Biochemist: This site on the MaoC-like domain-containing protein combines an exposed strand and greasy side chains with charged neighbours. How does a minibinder satisfy backbone hydrogen bonds, hydrophobic surface and charge together?

The target is: MRKFTSAAEVEAASGEHLGESAWRTITQQQVDLFADATDDHQWIHVDPERAVAGPFGATIAHGYLSLAMLAAFSAEIIAIEGVRMSINYGLDRVRFLTPVRVGARVRSSADLLTATPGDAGLRICVRHTVEIDGEAKPALVAESLALLFW

The starting binder is: MSDLTPEERDERDERFVLEWVRNVVRTTTDPAELARRFAFLGVSKSGGRSVTAEEALEVLDAVDERRRRR

Structural biologist: It pairs a short strand with the target's and lays helices alongside. All structures and binding verdicts here are computed, with no experiment behind them.

Biochemist: What do the binder mutations Asp10Arg, in helix 1, and Val59Ile, in helix 3, do in round one?

Structural biologist: Together they are predicted to improve binding, and this becomes the current lead. Ile59 keeps valine's contacts with target Arg84, Met85 and Phe149, perhaps filling the space better. Arg10 still lies against target Arg123, but trades a salt bridge for like charges. Neither mutation can be credited alone.

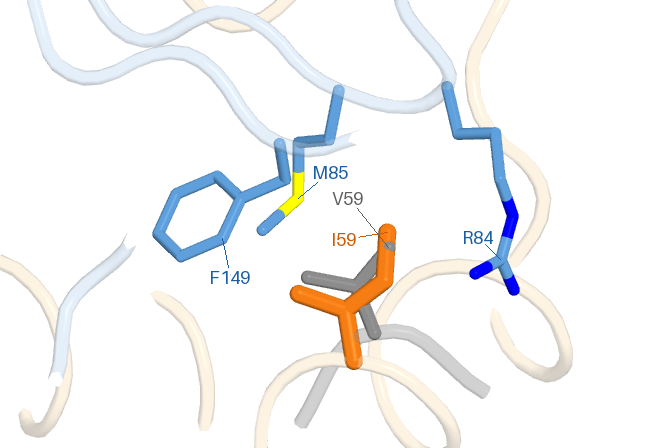
Val59Ile by target Arg84, Met85 and Phe149, with the old side chain gray, the new orange and target residues blue. Dashes in these pictures mark polar contacts in a single prediction; only those that persist from model to model count as bonds in the text.

Biochemist: And Glu55Val with Ala56Ser, in helix 3?

Structural biologist: They are predicted to be severely damaging, leaving no reliable pose. In the lead, Glu55 has no steady target contact and Ala56 only grazes target Met85, so contacts don't explain it.

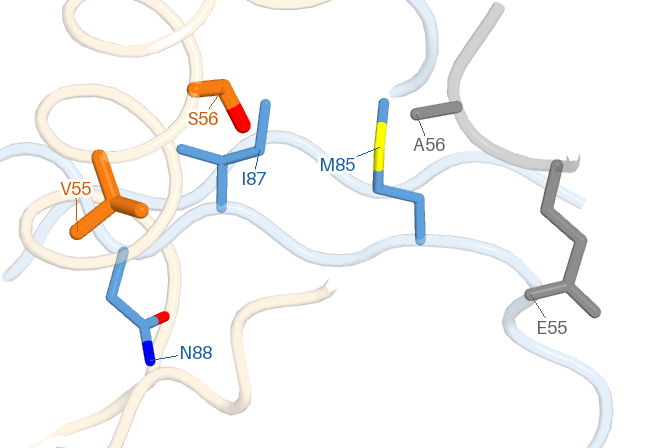
Ala56Ser and Glu55Val, laid onto the earlier pose, with target Met85, Ile87 and Asn88.

Biochemist: What about Lys45Arg in the strand and Val51Leu in the following loop?

Structural biologist: The pair is predicted to be tolerated, without gain, so the lead stands. These conservative swaps keep position 45 against target Arg84 and position 51 against Met85.

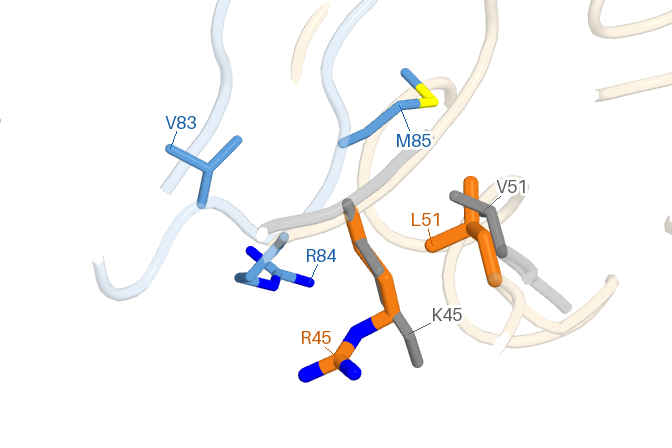
Lys45Arg and Val51Leu with target Val83, Arg84 and Met85.

Biochemist: Round four brings Arg67Tyr, late in helix 3.

Structural biologist: That is predicted to be advantageous and joins the lead. Both side chains rest on target Asp119, while binder Arg66 gains packing there and Arg70 loses some. Possibly a neutral ring eases crowding among the arginines.

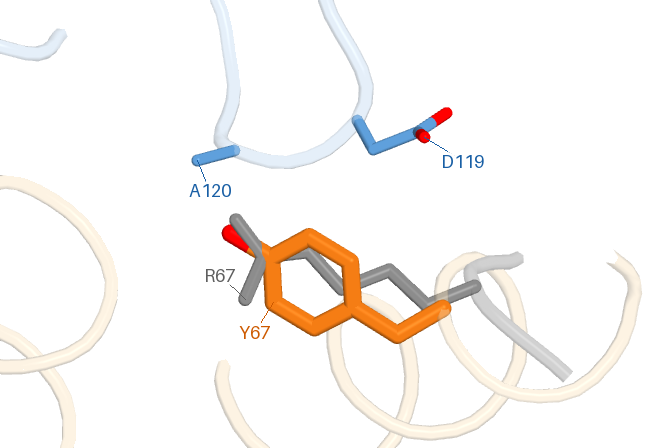
Arg67Tyr with target Asp119 and Ala120.

Biochemist: How does Leu18Val, in helix 1, fare?

Structural biologist: It is predicted to bind far worse, with no trustworthy pose. Leu18 reaches target Ala120, Leu147 and Phe149; valine is probably too short for this hydrophobic patch.

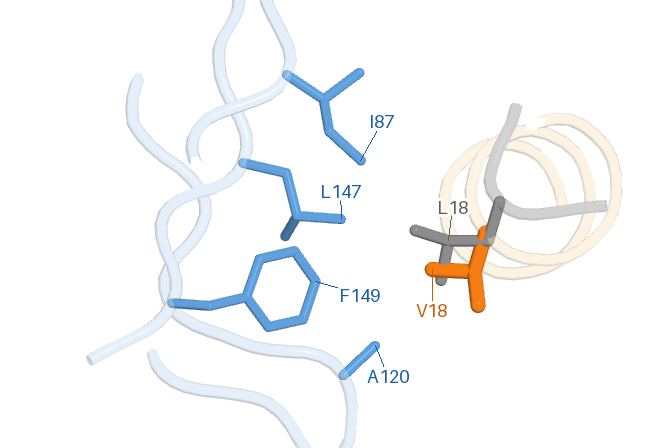
Leu18Val with target Ile87, Ala120, Leu147 and Phe149.

Biochemist: And Arg70Ala, at the binder's C-terminus?

Structural biologist: The mutation is predicted to impair binding. Arg70 forms a salt bridge with target Asp119, which uncharged alanine hardly reaches, so that pairing seems useful.

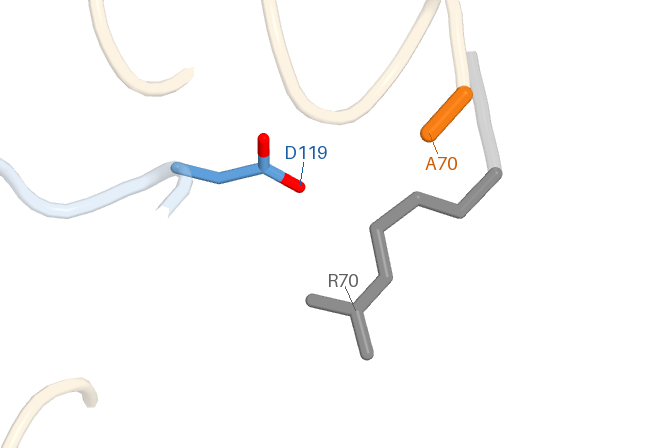
Arg70Ala with target Asp119.

Biochemist: Round seven combines Arg10Asn with Arg66Gln, in helix 3.

Structural biologist: This variant is predicted to bind worse. Asn10 stays against target Arg123 without the like charge. Gln66 moves the hydrogen bond from the backbone of target Asp119 to that of Ala120, and takes a positive charge away from the aspartate. Either mutation could be responsible.

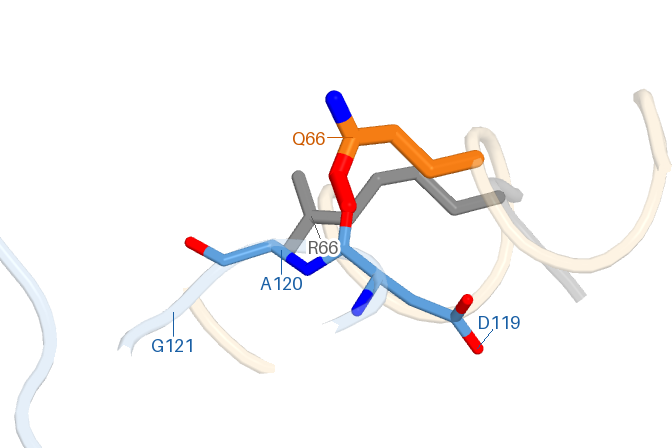
Arg66Gln with target Asp119, Ala120 and Gly121.

Biochemist: What does Glu55Asn do alone?

Structural biologist: It is predicted to impair binding severely, and no dependable pose emerges. The lead's Glu55 only brushes target Arg84, too little contact to explain this.

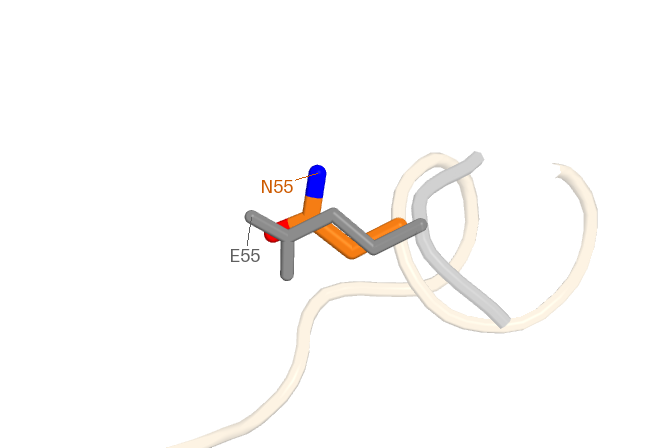
Glu55Asn, with no target residue close enough to draw.

Biochemist: And Glu55Tyr?

Structural biologist: That too is predicted to be highly damaging, again without a credible pose. Valine, asparagine and tyrosine all remove the negative charge, so glutamate may support the binder's fold or attract target Arg84 from a distance.

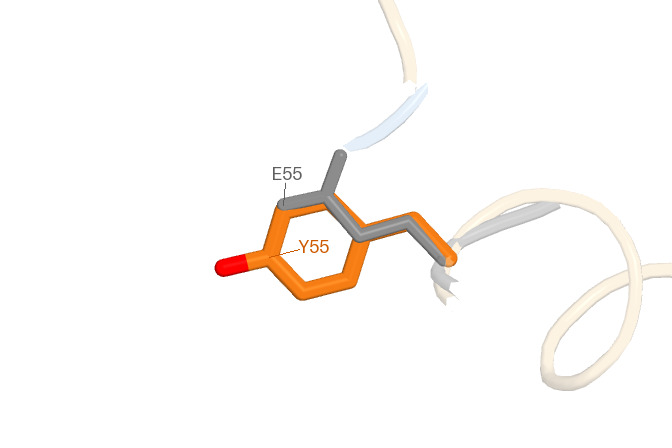
Glu55Tyr, with no target residue near enough to show.

Biochemist: Round ten is Arg10Gly.

Structural biologist: It is predicted to bind worse. Packing against target Arg123 nearly vanishes, and binder Glu14 leaves target Ala120, although Val17 gains Ile87 and Leu147. Arginine's packing or helix preference may outweigh its repulsion.

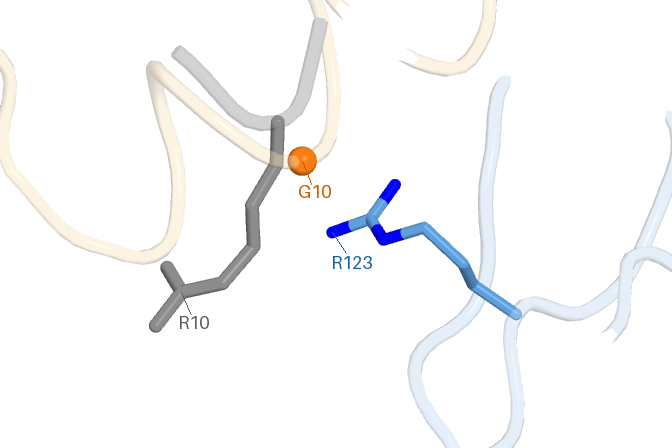
Arg10Gly with target Arg123.

Biochemist: What happens with Ile59Trp?

Structural biologist: It is predicted to be very damaging, and the pose becomes uncertain. The space by target Arg84, Met85 and Phe149 takes valine or isoleucine, but an indole is presumably too bulky.

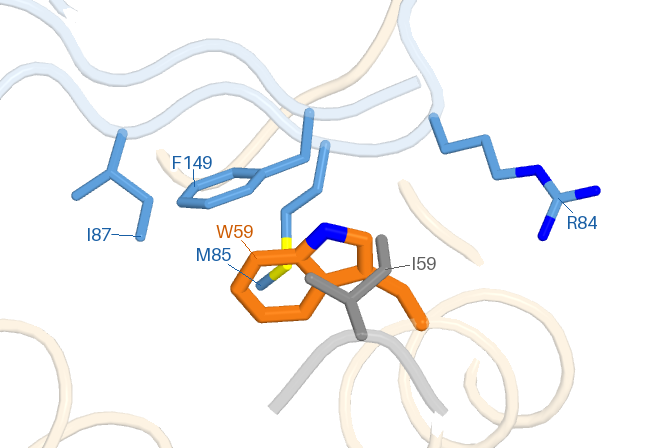
Ile59Trp with target Arg84, Met85, Ile87 and Phe149.

Biochemist: And Val63Ala, a turn further along helix 3?

Structural biologist: The variant is predicted to bind much worse, with no convincing pose. Val63 covers target Ala120 and Phe149, and a lone methyl probably leaves a gap.

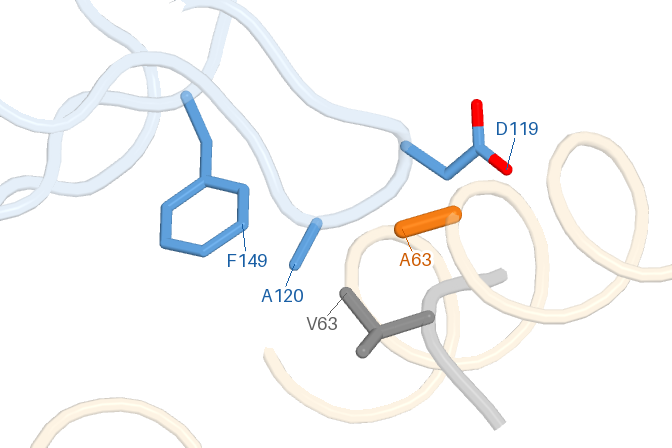
Val63Ala with target Asp119, Ala120 and Phe149.

Biochemist: How about Leu41Met, in helix 2?

Structural biologist: It is predicted to be tolerated, with little change, and isn't kept. Leucine skims target Ile87 and Asn88, methionine just Asn88, so little seems at stake.

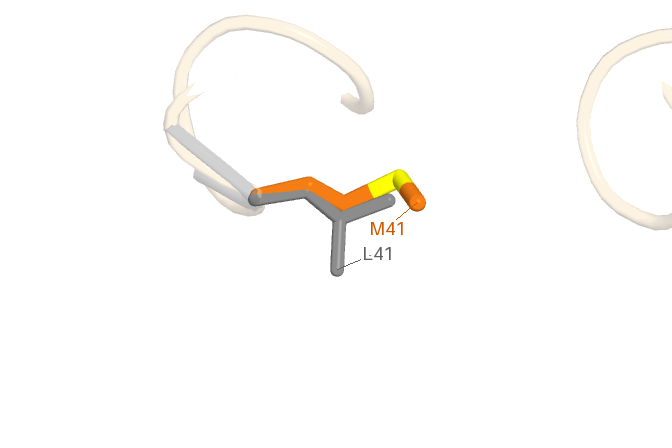
Leu41Met, with no target residue within drawing range.

Biochemist: Round fourteen pairs Glu7Met, in helix 1, with Tyr67Phe.

Structural biologist: Together they are predicted to impair binding greatly. Met7 loses glutamate's salt bridge to target Arg123, and Phe67, lacking the hydroxyl, scarcely meets Asp119. Binder Val63 also leaves target Ala120. Both mutations remove polar groups beside target charges, but their effects can't be separated.

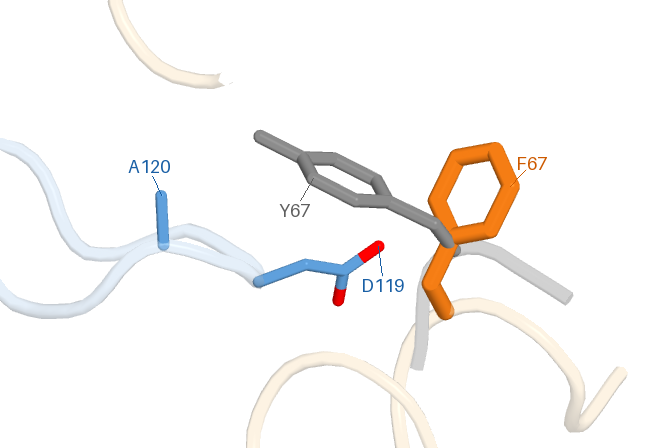
Tyr67Phe with target Asp119 and Ala120.

Biochemist: And Arg66Tyr with Arg70Ile?

Structural biologist: That combination is predicted to be strongly damaging. Tyr66 rests on target Ala120, giving up the hydrogen bond to Asp119's backbone, and Ile70 loses the salt bridge. Binder Ser46 also loses packing on target Glu81 and Val83. The acidic loop apparently prefers positive partners.

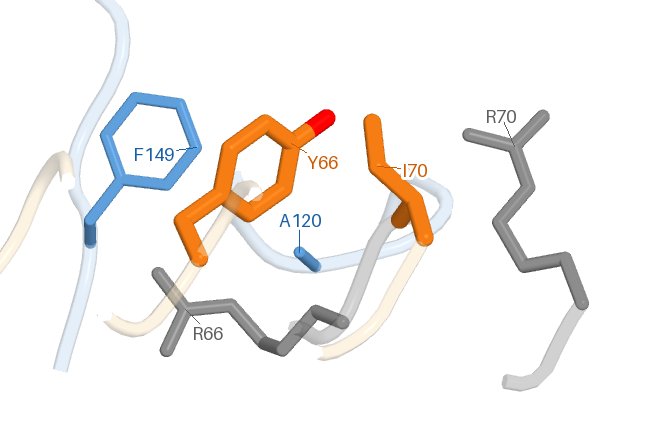
Arg66Tyr and Arg70Ile with target Ala120 and Phe149, the old binder laid onto the new pose.

Biochemist: What of Val17Leu in helix 1, with Gly42Glu just before the strand?

Structural biologist: The pair is predicted to bind far worse. Yet Leu17 adds target Ile87 to valine's contact with Tyr89, while Glu42 keeps glycine's backbone bond to target Asn88 and adds packing and hydrogen bonding there. The contacts don't explain the loss; backbone strain from replacing glycine is one possibility.

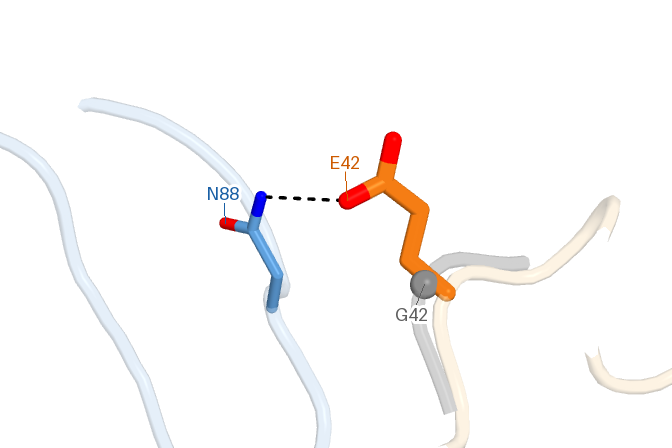
Gly42Glu with target Asn88.

Biochemist: Round seventeen tries Lys45Ala with Val51Pro.

Structural biologist: These are predicted to improve binding, and both enter the current lead. Position 45 still meets target Arg84, and position 51 Met85, so contacts reveal no cause. Alanine removes a positive charge beside Arg84, which the earlier arginine retained, and proline may stiffen the loop. Either could help.

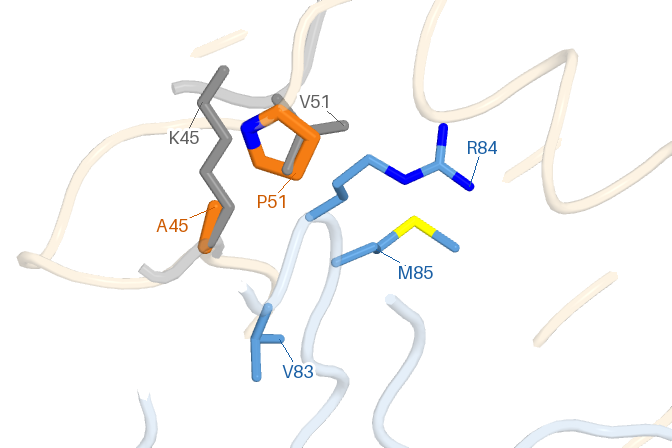
Lys45Ala and Val51Pro with target Val83, Arg84 and Met85.

Biochemist: What does Leu18Val do in this background?

Structural biologist: It is predicted to impair binding, though less drastically than before. Leucine sits on target Leu147 and Phe149, whereas valine only grazes Ala120 and Leu147. Binder Leu60 picks up target Met85, but that apparently can't make up for the shorter reach.

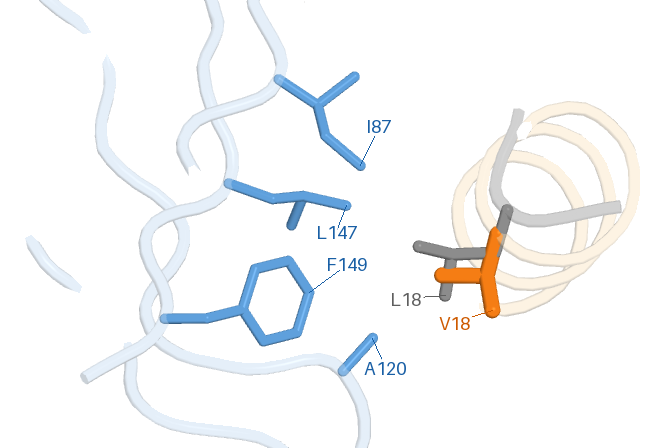
Leu18Val with target Ile87, Ala120, Leu147 and Phe149.

Biochemist: Which design comes out best?

Structural biologist: The one from round seventeen, carrying Asp10Arg, Lys45Ala, Val51Pro, Val59Ile and Arg67Tyr. It is predicted to bind far better than the start, with a confidently modelled interface.

Its sequence is: MSDLTPEERRERDERFVLEWVRNVVRTTTDPAELARRFAFLGVSASGGRSPTAEEALEILDAVDERYRRR

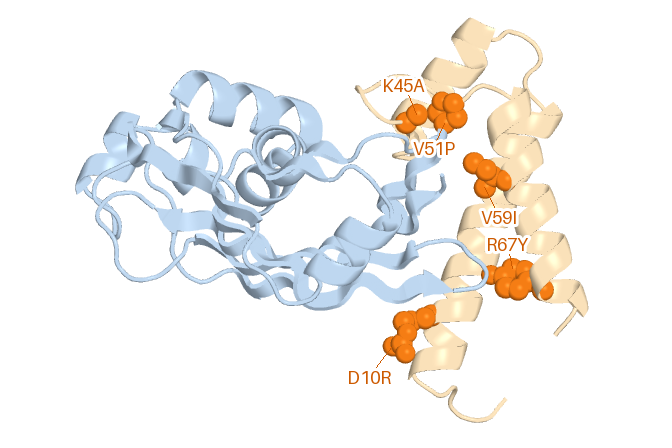
The final complex, with target pale blue, binder pale orange and side chains that differ from the start as orange spheres.

Biochemist: So what does this target want from a binder?

Structural biologist: The predictions favor backbone pairing from binder Gly42, Ser44 and Ser46 to target Asn88, Ser86 and Val83, with Val43 over Met85 and Ile87. Around target Phe149 they favor closely fitted aliphatic side chains: Leu18, Ile59 and Val63.

At the edges, the favored designs offer Glu7 and Glu14 to target Arg123, Glu58 to Arg84, and Arg66, Tyr67 and Arg70 to Asp119. Arg10, Ala45 and Pro51 are favored too, though each arrived in a pair.

The predictions argue against shrinking binder positions 18 or 63, putting tryptophan at 59, glycine at 10, stripping the arginines facing target Asp119, or combining Leu17 with Glu42. They also favor keeping Glu55, however little it touches the target.